Student: The target is a protein called Lipoprotein, possibly one domain of it: MTEPLTTDQERAELLAHGQSRAAGLAIDPLPVVRLFTPDAHATWLLASLDPADGDTAWGVMDVGIGMPELGQIKLSDLASIVGPNKQPVMRDRYFKAVRPLSEYLRLAQENGSIVD
The starting binder is a nanobody: EVQLVESGGGLVQPGGSLTLSCAASGFSVSNANTAWYRQAPGKKRELVAFILSERFPYYMDSVKGRFTISRDNAKNSVYLQMNSLRAEDTAVYYCAALNLLTGQVSWGQGTLVTVSS

Backbone model:
Amino acid sequence: MTEPLTTDQERAELLAHGQSRAAGLAIDPLPVVRLFTPDAHATWLLASLDPADGDTAWGVMDVGIGMPELGQIKLSDLASIVGPNKQPVMRDRYFKAVRPLSEYLRLAQENGSIVD
Amino acid sequence: EVQLVESGGGLVQPGGSLTLSCAASGFSVSNANTAWYRQAPGKKRELVAFILSERFPYYMDSVKGRFTISRDNAKNSVYLQMNSLRAEDTAVYYCAALNLLTGQVSWGQGTLVTVSS
Repeated sequence: MTEPLTTDQERAELLAHGQSRAAGLAIDPLPVVRLFTPDAHATWLLASLDPADGDTAWGVMDVGIGMPELGQIKLSDLASIVGPNKQPVMRDRYFKAVRPLSEYLRLAQENGSIVD
Repeated sequence: EVQLVESGGGLVQPGGSLTLSCAASGFSVSNANTAWYRQAPGKKRELVAFILSERFPYYMDSVKGRFTISRDNAKNSVYLQMNSLRAEDTAVYYCAALNLLTGQVSWGQGTLVTVSS
């Protein structure tokens, strides 16, 4: 039984940010969704989806090595990840962004991992 | 006790190929997230490619289609195959791992790749 990685509202918001980025606007959006591996110590704070494919997401990536950074990853690839205890990537149902993405990135790089 | 040792760096012409190796000891790579990072002179260390514990490789856009990360559990090693090398790929390349059983992060010493005519 697999839950979706984003709600319909989250997906719409991600696409709206993605449309602004594709139009060349210099936005610093609030991240919309936090995804994580429960058994592999990886976390993604996603702020936009590319409107051209509806699949390529952009945000802060933390693969547990102490070097969080901006990056892109396809939602379809995230949906295929399974950790060592057979746990899929999950959506943090309690995530509520309190900072723009740039501040999450700065804090994550200072801390060595995504904070909050 | 826990070590990551990179090898395979060197001088190569543009368009050439190199294979970097990362031999792990003190833990099993099958229970780890592993990644290759690189640091060019005067720049921040940046992610190149990673494999989570299951075989899901991911590549940064700058290397996609040219580099391949792989893992050999029997040899307890991770590899980075680098093809179609460019001058901007010149950097010290580092292997890193997160042991998922202990939470310990380990880094190798780095191996220098120079792409130059």
Where do they meet?

Tutor: Numbering sequentially, not by an antibody scheme, binder Asn33 in CDR1 hydrogen-bonds to the backbone of target Ala40 and Val63. CDR2 lies against target Val63, Ile73 and Ile81, CDR3 meets target His41 and Ile65, and framework residues cover target Ile65 and Met67. All structures and binding effects here are computed predictions, not laboratory measurements. Each round modifies the best design so far, the template.

Student: Would the binder bind better or worse after F50L+L52R+E54P?

Tutor: Far worse, by prediction. In the template these CDR2 residues touch target Val63, Ile81 and Val82 respectively; the variant has no reliable pose. Charge beside hydrophobic side chains may hurt, but no substitution can be blamed alone.

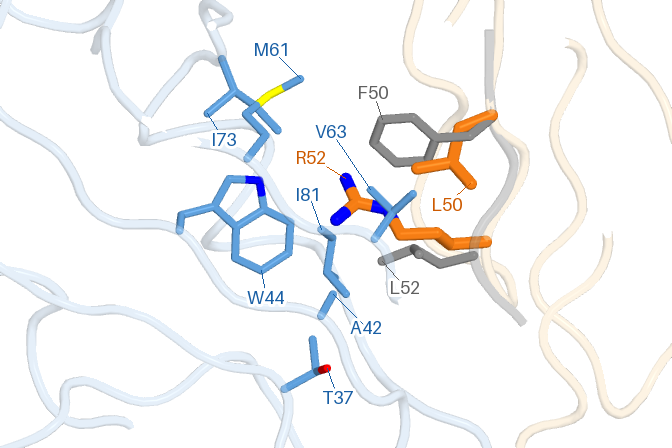
L52R and F50L overlaid on the template's pose near target Val63 and Ile81, with old side chains gray, new ones orange and target residues blue. Throughout, dashed lines are the polar contacts of just the one model drawn; only those that persist from model to model count as bonds in the text.

Student: Is E54Y+F56M+L100R a gain, a loss or neutral?

Tutor: A predicted loss. Binder Glu54 starts against target Val82, Phe56 against target Asp77, and CDR3's Leu100 against target Ala40, His41 and Pro84. The replacements cannot be placed confidently, leaving the cause open.

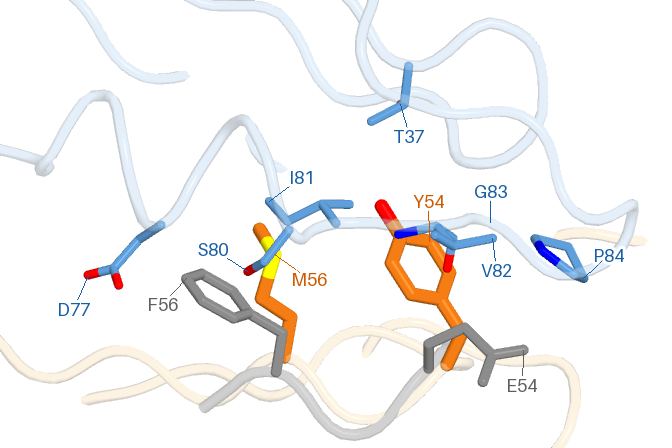
E54Y and F56M overlaid on the template's pose near target Asp77 and Val82.

Student: With E54N, would the complex be more or less stable?

Tutor: About equally stable, as modelled. Asparagine trades packing against target Val82 for hydrogen bonds to the backbone of Val82 and Gly83, perhaps merely replacing bonds to water.

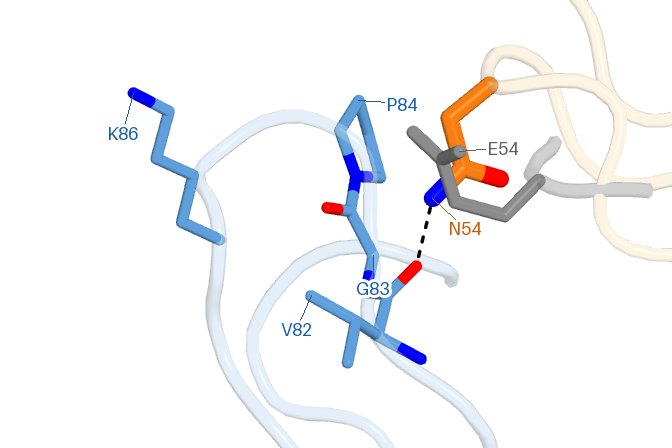
E54N beside target Val82 and Gly83.

Student: Might L100I bind more poorly?

Tutor: Yes, poorer binding is expected. Isoleucine branches nearer the backbone and may fit less well against target Ala40, His41 and Pro84, though its pose is uncertain.

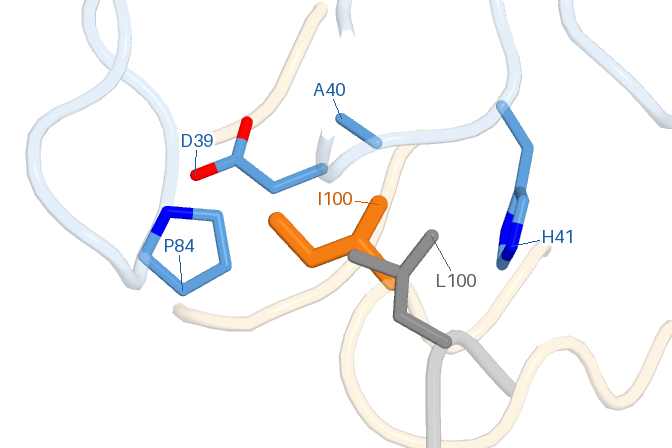
L100I near target Ala40, His41 and Pro84.

Student: Where does L52F stand against the template?

Tutor: Level in predicted binding. The ring keeps leucine's contact with target Ile81 and adds Thr37 and Ala40, so extra contacts need not bring an advantage.

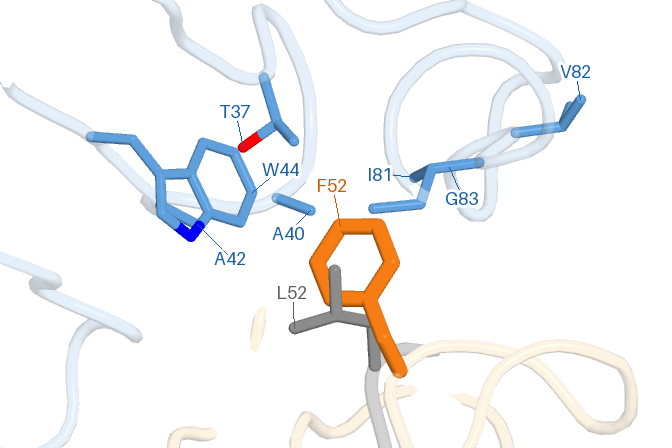
L52F among target Thr37, Ala40 and Ile81.

Student: Is binding better or worse after Y58M+L98W+V105Y?

Tutor: Worse, the prediction says, with no dependable pose. CDR2's Tyr58 loses the ring that rests on target Ile73, and possibly its hydrogen bond to target Gln72's backbone. The larger CDR3 residues might also crowd target His41, Gly64 and Ile65, but these effects cannot be separated.

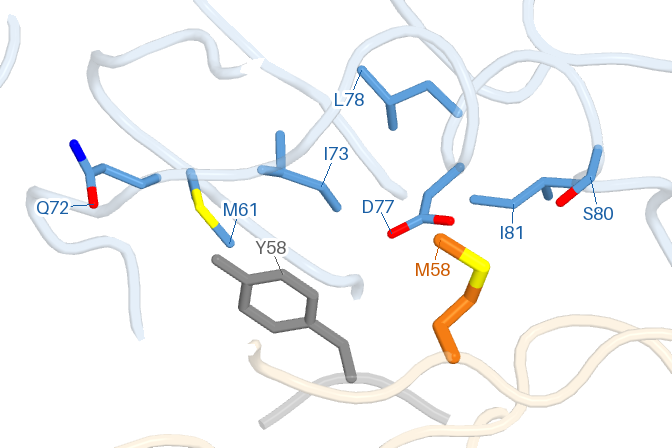
Y58M near target Gln72 and Ile73.

Student: How would you label L100Y: gain, loss or neutral?

Tutor: Neutral, as computed. Tyrosine keeps target Ala40 and Pro84 while letting go of His41, suggesting that this contact is dispensable for binder position 100.

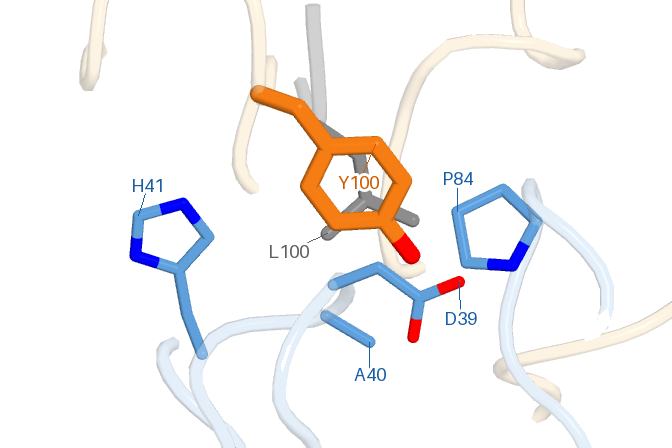
L100Y beside target Ala40, His41 and Pro84.

Student: Would N33F make the complex more or less stable?

Tutor: Much less stable in the prediction, and without a trustworthy pose. Asparagine's small amide can hydrogen-bond to the target backbone at Ala40 and Val63. A phenyl ring cannot, and is probably too bulky there.

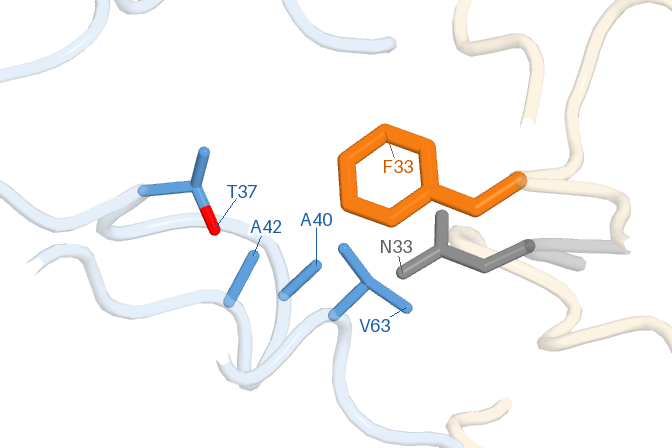
N33F near target Ala40 and Val63.

Student: Should we expect poorer binding from L52M?

Tutor: No, predicted binding is similar. Methionine touches target Trp44 instead of Ile81, apparently exchanging one hydrophobic partner for another.

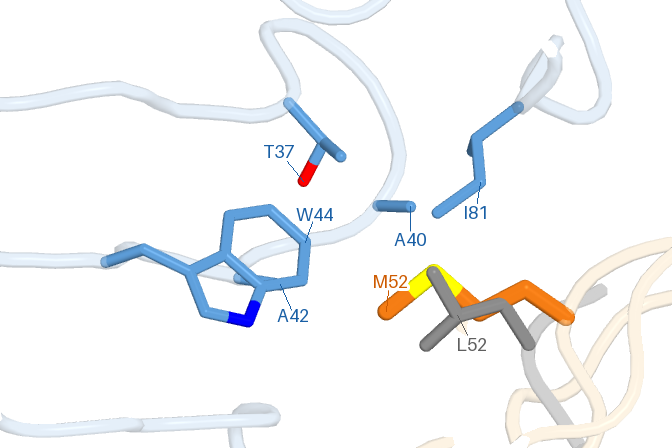
L52M with target Trp44 and Ile81.

Student: Where does Y58I+A96F+V105L stand?

Tutor: Far behind in predicted binding, so the starting design remains the template. There, CDR3's Ala96 only grazes target Ile65, which binder Val105 also contacts. Enlarging both could cause crowding, and losing binder Tyr58's ring could matter too, but no credible pose settles it.

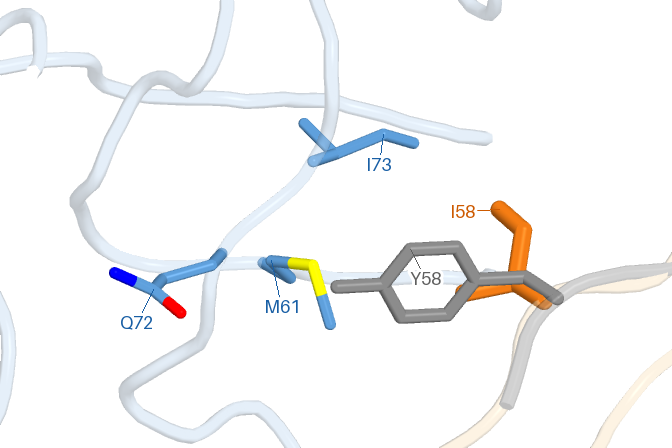
Y58I overlaid on the template's pose near target Met61, Gln72 and Ile73.

Student: Would Y58W bind better or worse?

Tutor: Better, by prediction, and it becomes the template. Tryptophan preserves the packing on target Ile73 and the hydrogen bond to Gln72's backbone, while also reaching target Met61. Its larger ring plausibly covers more hydrophobic surface without giving up a hydrogen-bond donor.

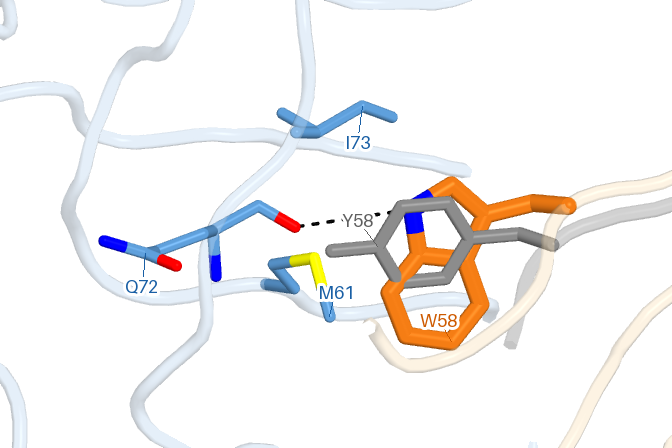
Y58W beside target Met61, Gln72 and Ile73.

Student: Is adding L98F a gain, a loss or neutral?

Tutor: Neutral in the model, so it is not kept this round. Phenylalanine retains target His41 and Gly64 and adds Ile65. Elsewhere, binder Ala35 gains target Ile65 and binder Trp58 gains target Asp77, while binder Leu52 loses target Ile81. These shifts may offset each other.

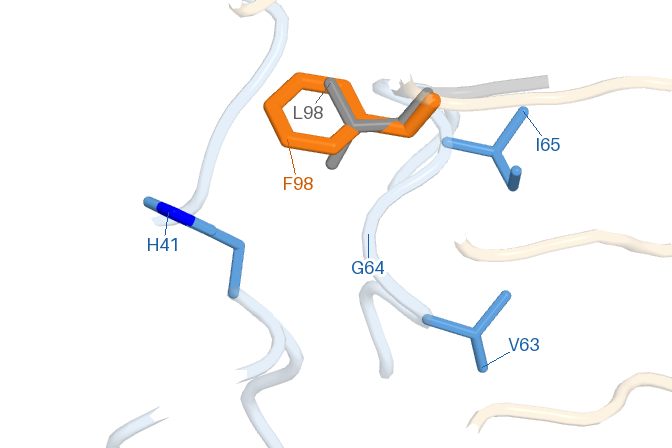
L98F beside target His41, Gly64 and Ile65.

Student: Is the complex more or less stable with L100K?

Tutor: Less stable, as predicted. Lysine holds target Ala40 but loses His41 and Pro84. Since tyrosine also gives up His41 without penalty, losing Pro84 or introducing charge is the likelier cause.

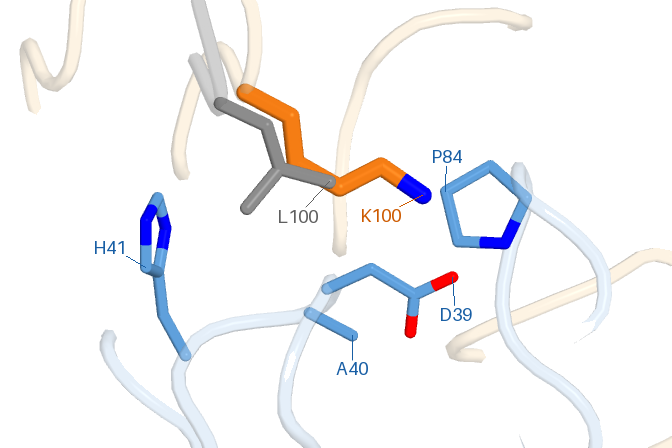
L100K near target Ala40, His41 and Pro84.

Student: Might E54I+L98F+L100A bind more poorly?

Tutor: No, it is expected to bind better, and all three enter the template. Where Glu54 only brushes the target loop, Ile54 nestles against target Ala40, Ile81, Gly83 and Pro84. Phe98 again adds target Ile65, and Ala100 scarcely reaches target His41. Binder Leu52 shifts from target Ile81 to Ala42 and Val63, and binder Phe56 from target Ser80 to Ile73. Hydrophobic packing by Ile54 is a plausible contributor, but only L98F has been tested alone, and it is neutral.

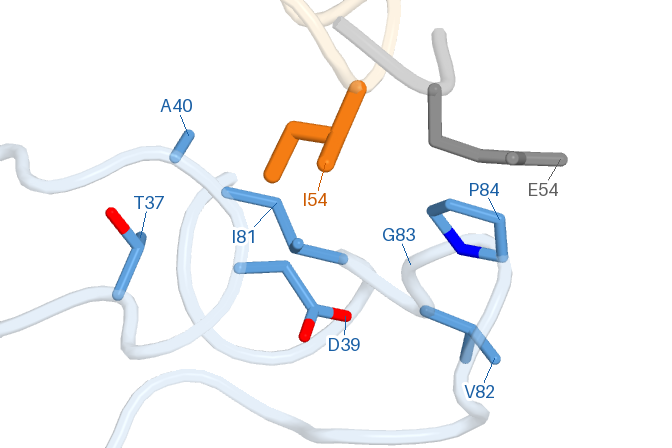
E54I among target Ala40, Ile81, Gly83 and Pro84.

Student: Where does R55G stand against that template?

Tutor: Ahead in predicted binding, and it is carried forward. Neither residue at this CDR2 position keeps steady contact with the target, so the effect seems indirect. Glycine's flexibility may let the loop settle differently: neighboring Ile54 gains a backbone hydrogen bond to target Lys86 while leaving target Gly83 and Pro84.

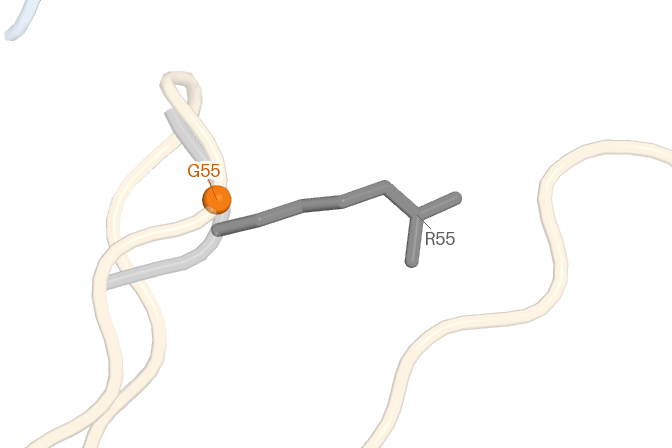
R55G, with no target residue close enough to draw.

Student: Is binding better or worse after L52Q?

Tutor: Far worse, as modelled, so leucine stays. It sits against target Ala40, Ala42 and Val63, whereas the variant lacks a convincing pose. With phenylalanine and methionine tolerated in the starting design, glutamine's polarity is the likely problem.

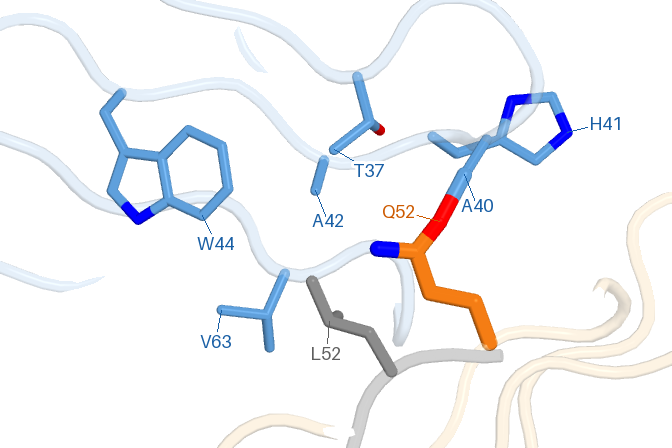
L52Q near target Ala40, Ala42 and Val63.

Student: Which design is best overall?

Tutor: The one carrying E54I+R55G+Y58W+L98F+L100A, confidently modelled and predicted to bind far better than the start: EVQLVESGGGLVQPGGSLTLSCAASGFSVSNANTAWYRQAPGKKRELVAFILSIGFPWYMDSVKGRFTISRDNAKNSVYLQMNSLRAEDTAVYYCAAFNALTGQVSWGQGTLVTVSS

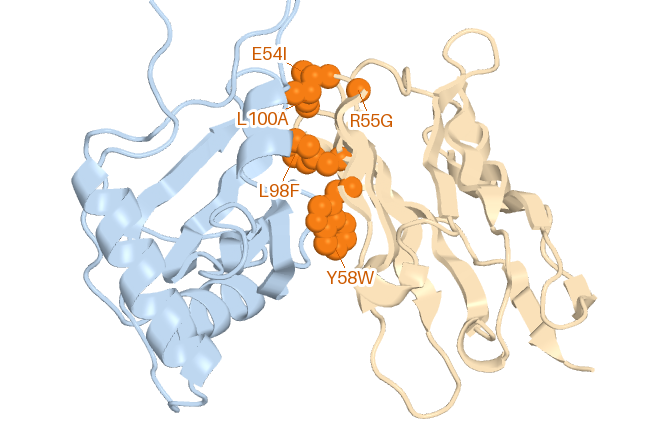
The whole final complex, with the target pale blue, the binder pale orange and side chains that differ from the start as orange spheres.

Student: What does this target want from a binder?

Tutor: The predictions favor hydrophobic packing anchored by hydrogen bonds to the target backbone. Small, polar binder Asn33 bonds to target Ala40 and Val63, while binder Trp58 bonds to target Gln72 and covers Met61 and Ile73. CDR2's nonpolar Phe50, Leu52, Ile54 and Phe56 meet the surface around target Val63 and Ile81, with flexible Gly55 in the loop. Binder Ala96, Phe98 and Val105 gather around target Ile65, and framework aromatics Tyr37 and Trp107 cover both it and target Met67.

They disfavor a bulky ring at binder position 33, a polar side chain at 52, and lysine or isoleucine at 100, where leucine, tyrosine or, in combination, alanine can serve. Removing the aromatic ring at 58 also looks risky, although that evidence comes only from combined substitutions.